Engineer: The target is a PaaI family thioesterase from Eubacteriales, possibly just one domain: MKLVTEEDFRAYAKSNPFMEYNHISIVSVSPDHCVVKVELAPESKNRNGYAHGGLLYAMADCVAGIVSRTDGADYVTQSAHMNFLHNVQSGTLYAAAETVRRGHKLAIFHVTVTDEKGDLLIDGVVDMFRITP

The starting binder is a nanobody, numbered sequentially along its chain: QVQLQESGGGLVQAGGSLRLSCAASERFSRIFFMGWFRQAPGREREFLAQIQLIEDKTYYAESVKDRTTISRDNAKNTVYLEMNNLNADDTGIYFCAALRLVPRSTSEEYYYWGQGTQVTVSS

Predicted structure:
């Protein structure tokens, strides 16, 4: 399915079982732009009551994946590097991506996860590999 | 880098109102917070208000919340601070600040500051 409109991306996210299971939803999406959020739930947390590191990674990966596809192509994650800088026990988290570079096959995104106070939980880079001609 | 330009300062009568503008050089879609701080002579910089641009959430310092409004105009890339019922304690330099969603550099603080605009309240 070709993703063109904001509604297409919202339907894509809603149909994504992993995003639904982890409560990841789109706040905004447009060409080279996406913000997703998670309202932390008990199942979002590790044994110490903090947001699970895997969830934080999932938010960063998802937002890069969505931004990559705003050019009309399809992608898979090739690689990612994440710095886990801060964590929280409650509230809403936001993930965003900015395009560093779009090549023919490889698109590189700077990604962040931020809490309600603006404190940075993740600062990372995600490399997306184009799988459509 | 986000560049911020404040305007609207100057001399205001006690009991009057101020309306400050802060124009950003970057689209609001790339900014997490924009906000206002002030600094009176000999005092530390004081938070007044901020707006989270992603979901339009507003936050106010308790000391000014009853008389202060922060708002935005997306078309002009501008945030406004309105404050009513001014008094002498409101005199100071008012600064706009912004926090990017994605920092431009890991070595920078992700708050960006305007140069400030002077507000002076006369009796």

Where does it sit?

Analyst: On target strands carrying V35, Y94, E98 and H110, and the loop around G118. Every structure and binding change here is computed, not measured. Each mutant is compared with the template, the best design so far.

Engineer: Binder F33 rests against target K117, and binder K57 hydrogen-bonds to target Y94. Weaker or stronger with F33Y+K57R?

Analyst: Weaker, as predicted. Y33 only grazes K117. R57 trades the hydrogen bond for a salt bridge to target E116, but nears target K37, which may repel it.

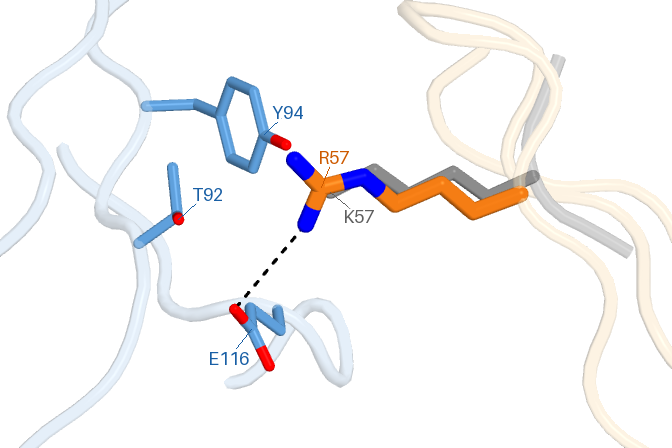
K57R near target Y94 and E116, with the old side chain gray, the new orange and target residues blue. In every panel, a dashed line is a polar contact in that particular model; the description keeps to bonds found in a majority of the models.

Engineer: F32 in CDR1 lies against target Y94, T114 and G118. Does F32V impair binding?

Analyst: Yes, severely in the prediction, which finds no reliable placement. Valine is probably too small to span that patch.

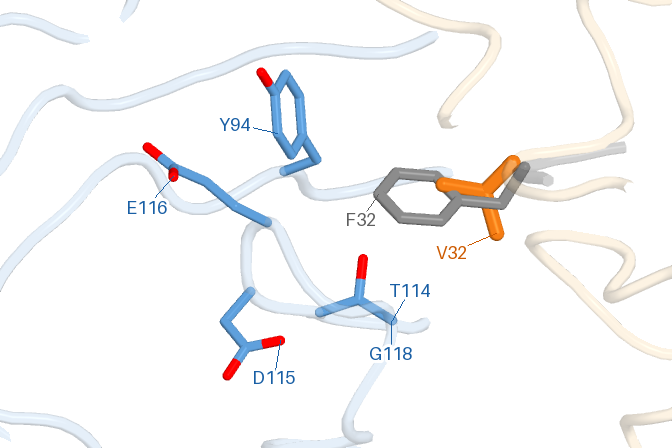
F32V beside target Y94, T114 and G118.

Engineer: K57Y+Y110N changes that partner of target Y94 and a CDR3 tyrosine brushing target G118 and L120. Does it help or harm?

Analyst: It harms predicted binding greatly. The pose becomes uncertain, and either swap could be responsible.

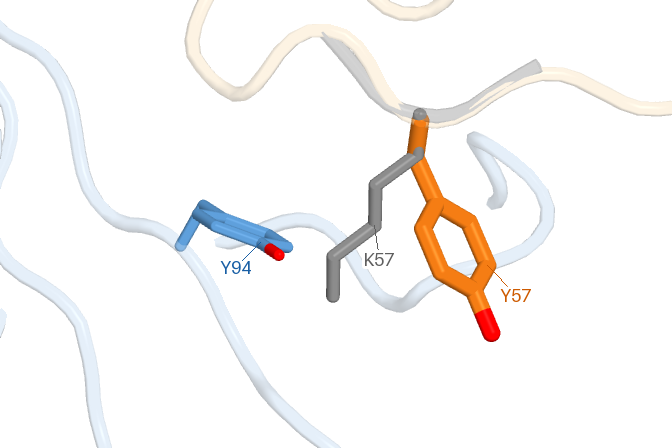
K57Y near target Y94, overlaid on the template's pose.

Engineer: F33A removes the ring touching target K117. Weaker or stronger?

Analyst: Predicted weaker. A33 loses touch with the target. Binder F32 picks up K117 but leaves target T114, suggesting a neighbor cannot fully cover the gap.

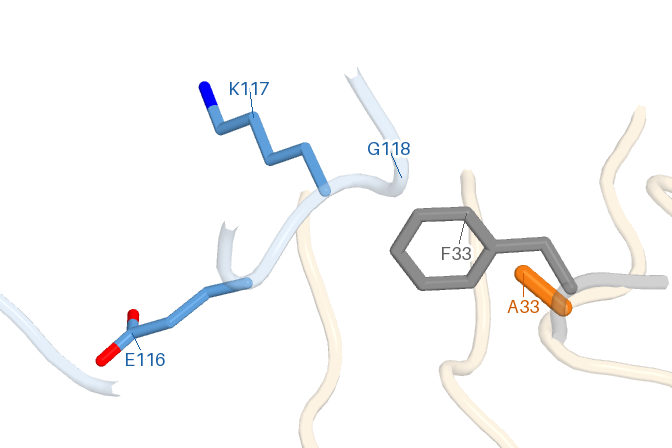
F33A beside target K117 and G118.

Engineer: E55 in CDR2 touches target V27, salt-bridges K37 and hydrogen-bonds Y94. Does E55V impair binding?

Analyst: Yes, predicted binding falls sharply, with no dependable pose. Valine can make neither polar interaction, which likely explains it.

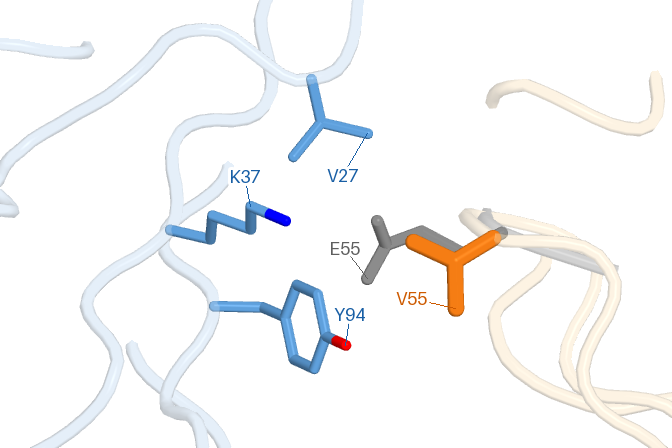
E55V near target V27, K37 and Y94.

Engineer: Binder S29 touches target H33, and binder R30 salt-bridges target E98. Does S29Y+R30K help or harm?

Analyst: Neither, really, in the model. Y29 still meets H33, while K30 hardly reaches E98. That bridge may be dispensable, or the tyrosine may compensate.

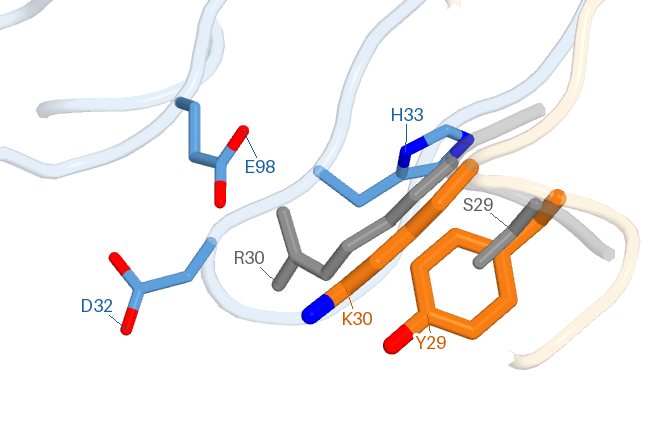
S29Y+R30K near target H33 and E98.

Engineer: Y110L alone replaces the tyrosine skimming target G118 and L120. Weaker or stronger?

Analyst: Neither; predicted binding holds. L110 makes no lasting contact, and binder R104 gains a salt bridge to target E98. The ring seems to contribute little here.

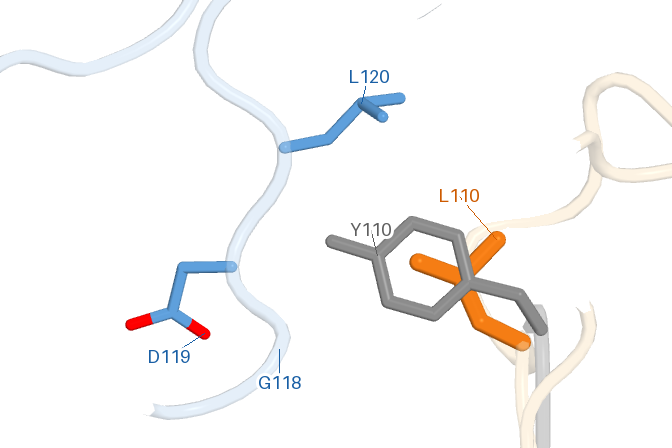
Y110L near target G118 and L120.

Engineer: S105 in CDR3 has no consistent partner. Does S105A impair binding?

Analyst: No, it improves predicted binding and becomes the template. A105 nestles against target D123 and hydrogen-bonds to it through the backbone. Binder R104 reaches target H110 and binder Y110 bonds to target G118's backbone, though R30's bridge goes. Losing the hydroxyl may let the loop settle differently.

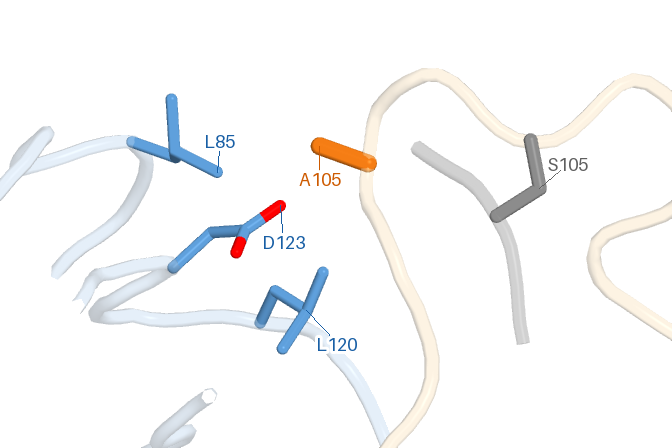
S105A near target L85 and D123, with the old binder overlaid on the new pose.

Engineer: Binder F33 now only brushes target K117 and G118, while A105 holds target D123. Does F33Y+A105M help or harm?

Analyst: It harms, by a large predicted margin. Y33 gains a hydrogen bond to target E116's backbone, but M105 leaves D123 for target H110. Methionine may be too bulky, though F33Y could share the blame.

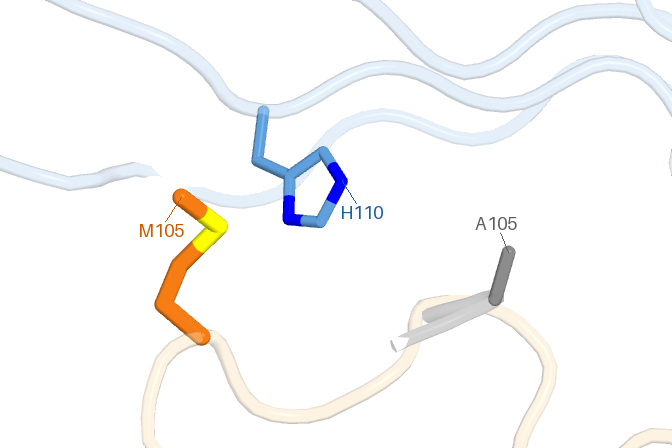
A105M near target H110, with the old binder overlaid on the new pose.

Engineer: S29G+E55Y changes a light contact with target H33 and the salt bridge to target K37. Weaker or stronger?

Analyst: Predicted far weaker, without a trustworthy pose. As with valine, losing the charge at 55 is a plausible cause, although glycine could also loosen CDR1.

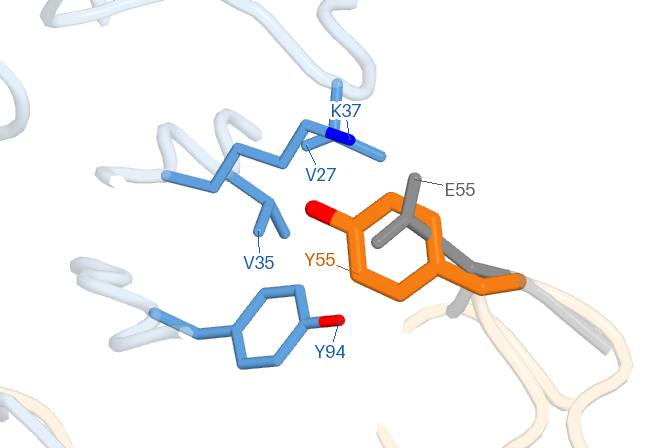
E55Y near target K37 and Y94, overlaid on the template's pose.

Engineer: Binder F32 covers target Y94 and G118, and F33 grazes the K117 loop. Does F32N+F33L impair binding?

Analyst: Yes, heavily; the model cannot settle on a placement. Both rings are gone, and the F32V result suggests losing the first could suffice.

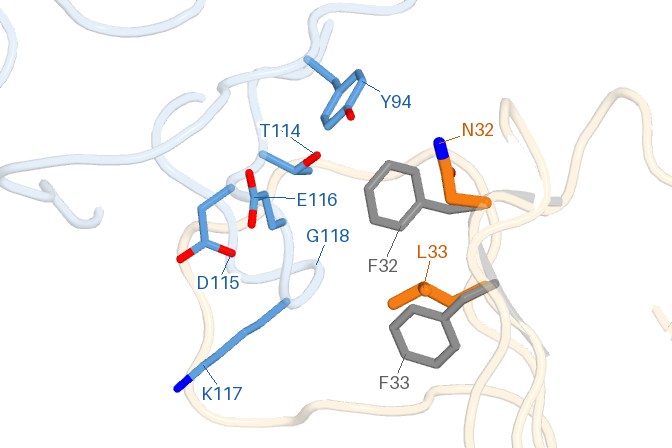
F32N+F33L near target Y94, K117 and G118, overlaid on the template's pose.

Engineer: Binder P103 touches target T112 and L120; binder Y110 touches L120 and bonds to G118's backbone. Does P103R+Y110P help or harm?

Analyst: It helps predicted binding, giving a new template. P110 lets go, while R103 keeps L120, bonds to G118's backbone and adds its own backbone hydrogen bond to target H110. Arginine supplies donors that proline lacks and may inherit the tyrosine's job, but the swaps' effects are not separated.

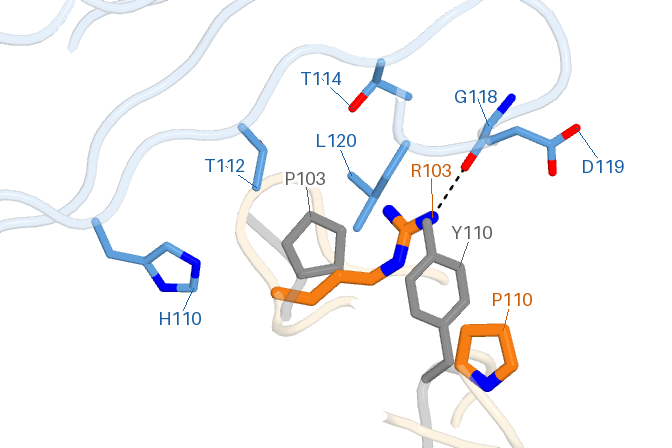
P103R+Y110P near target H110, G118 and L120.

Engineer: In this template, binder R30 and R100 both salt-bridge target E98. Weaker or stronger with R30Y+R100Y?

Analyst: Weaker, the model says. Y30 turns to target H33, and Y100 finds no stable partner. E98 probably favors a positive charge nearby.

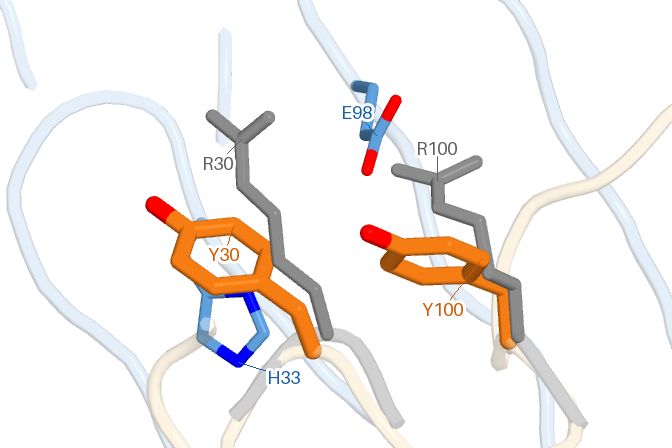
R30Y+R100Y near target H33 and E98.

Engineer: F33L+R103P changes the ring on target K117 and the arginine linking target H110 and G118. Does it impair binding?

Analyst: Yes, predicted binding drops steeply. L33 makes only glancing contact, and P103 touches target T112 without those hydrogen bonds. With binder Y110 already gone, the lost G118 bond may matter, but so may the leucine.

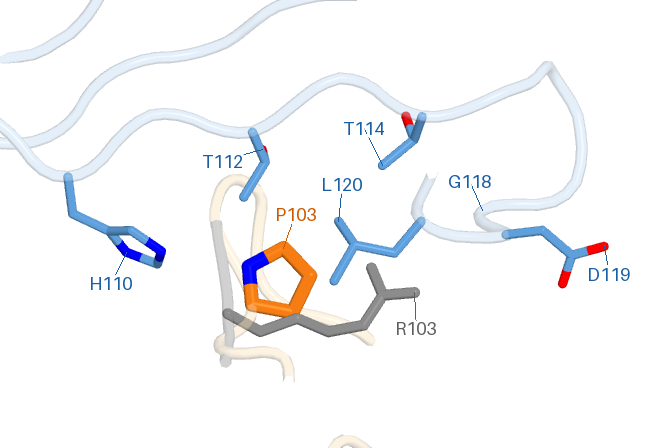
R103P near target H110, T112 and G118.

Engineer: Binder R30 pairs with target E98, and I54 in CDR2 sits on target V27, V35 and Y94. Does R30N+I54F help or harm?

Analyst: It harms predicted binding. N30 drops away from the target, while F54 keeps the same neighbors. The lost bridge or the extra bulk could be responsible.

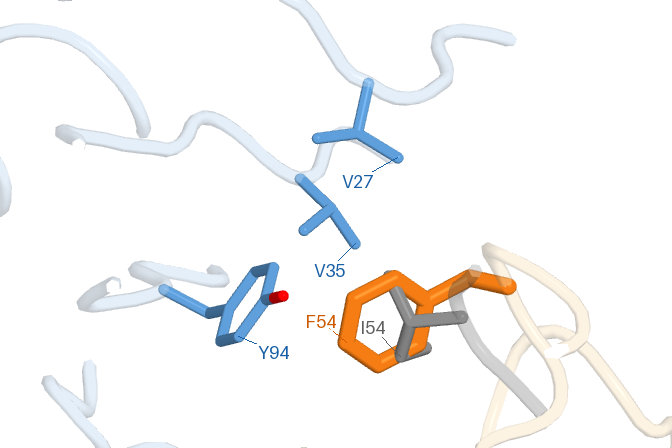
I54F beside target V27, V35 and Y94.

Engineer: Binder L101 touches target A96 and makes a backbone bond to T112; R103 links target H110 and G118. Weaker or stronger with L101R+R103I?

Analyst: Far weaker in the prediction, with no credible pose. Putting a charge against nonpolar A96 may be costly, and isoleucine's side chain cannot hydrogen-bond.

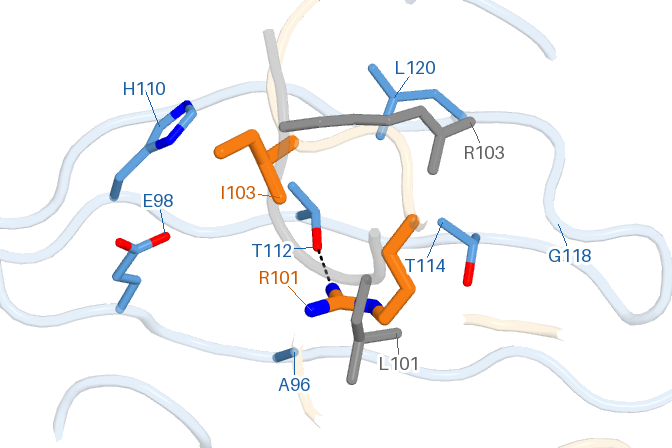
L101R+R103I near target A96, T112, H110 and G118.

Engineer: Does I54F alone, on target V27, V35 and Y94, impair binding?

Analyst: Yes, predicted binding is impaired even with R30 kept. The contacts are unchanged and don't explain it; perhaps branched isoleucine fits better than a flat ring.

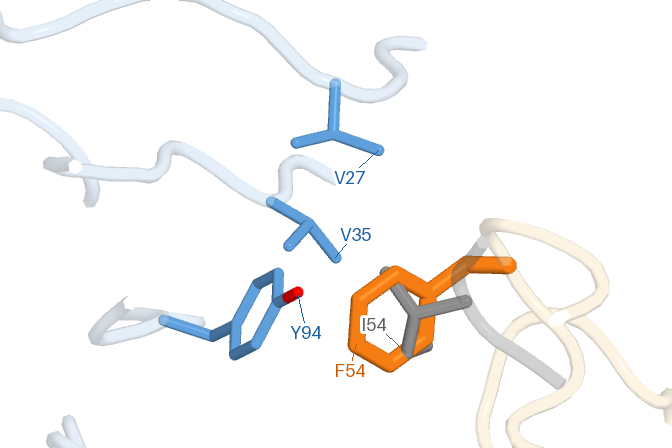
I54F alone beside target V27, V35 and Y94.

Engineer: Neither F28 in CDR1 nor E109 in CDR3 holds any regular target contact. Does F28L+E109D help or harm?

Analyst: It helps predicted binding and becomes the template. Neither new residue engages the target. Binder F33 gains target G118 while S29 and A105 lose some packing, so the contacts give no clear reason. Loop shape may be involved.

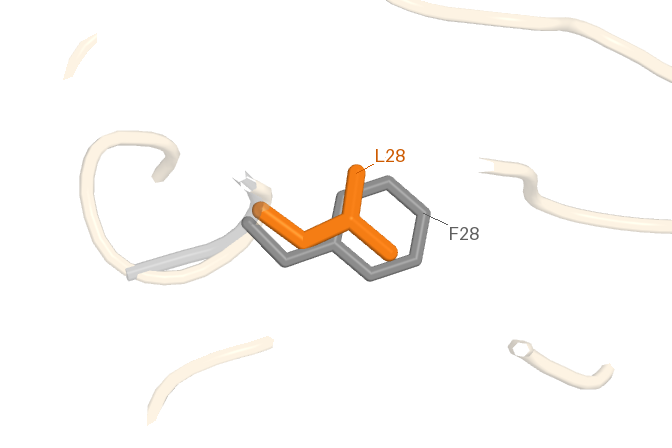
F28L, with no target residue close enough to draw.

Engineer: Which design is best overall?

Analyst: That one, carrying F28L+P103R+S105A+E109D+Y110P. It has a confident modelled interface and far better predicted binding than the start: QVQLQESGGGLVQAGGSLRLSCAASERLSRIFFMGWFRQAPGREREFLAQIQLIEDKTYYAESVKDRTTISRDNAKNTVYLEMNNLNADDTGIYFCAALRLVRRATSEDPYYWGQGTQVTVSS

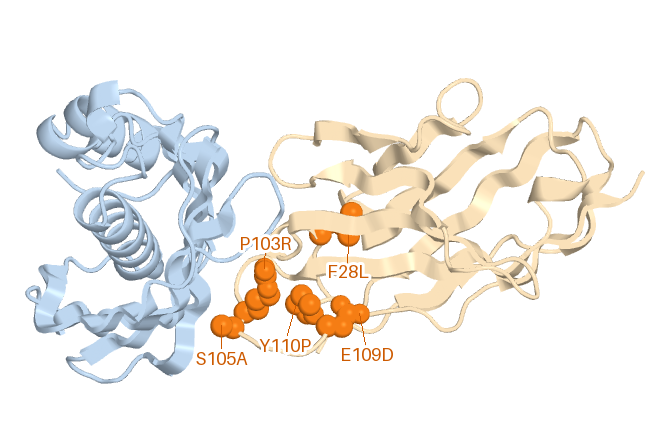
The final complex, target pale blue and binder pale orange, with changed side chains as orange spheres.

Engineer: So what does this target want?

Analyst: The predictions favor a binder gathered around target Y94: aromatic F32, compact hydrophobic I54, hydrogen bonds from Q52 and K57, and acidic E55, which also pairs with target K37. They favor phenylalanine at binder 33 against the K117 loop, and positive charge from binder R30 and R100 facing target E98.

In CDR3, they favor nonpolar L101 and V102 over target A96, R103 bonding to target H110 and G118, and R104 and small A105 meeting target D123. Avoid shrinking binder 32 or 33, removing the acid at 55, or putting a ring at 54. Bulk at 105 and charge at 101 also look risky, though each appears only alongside another swap.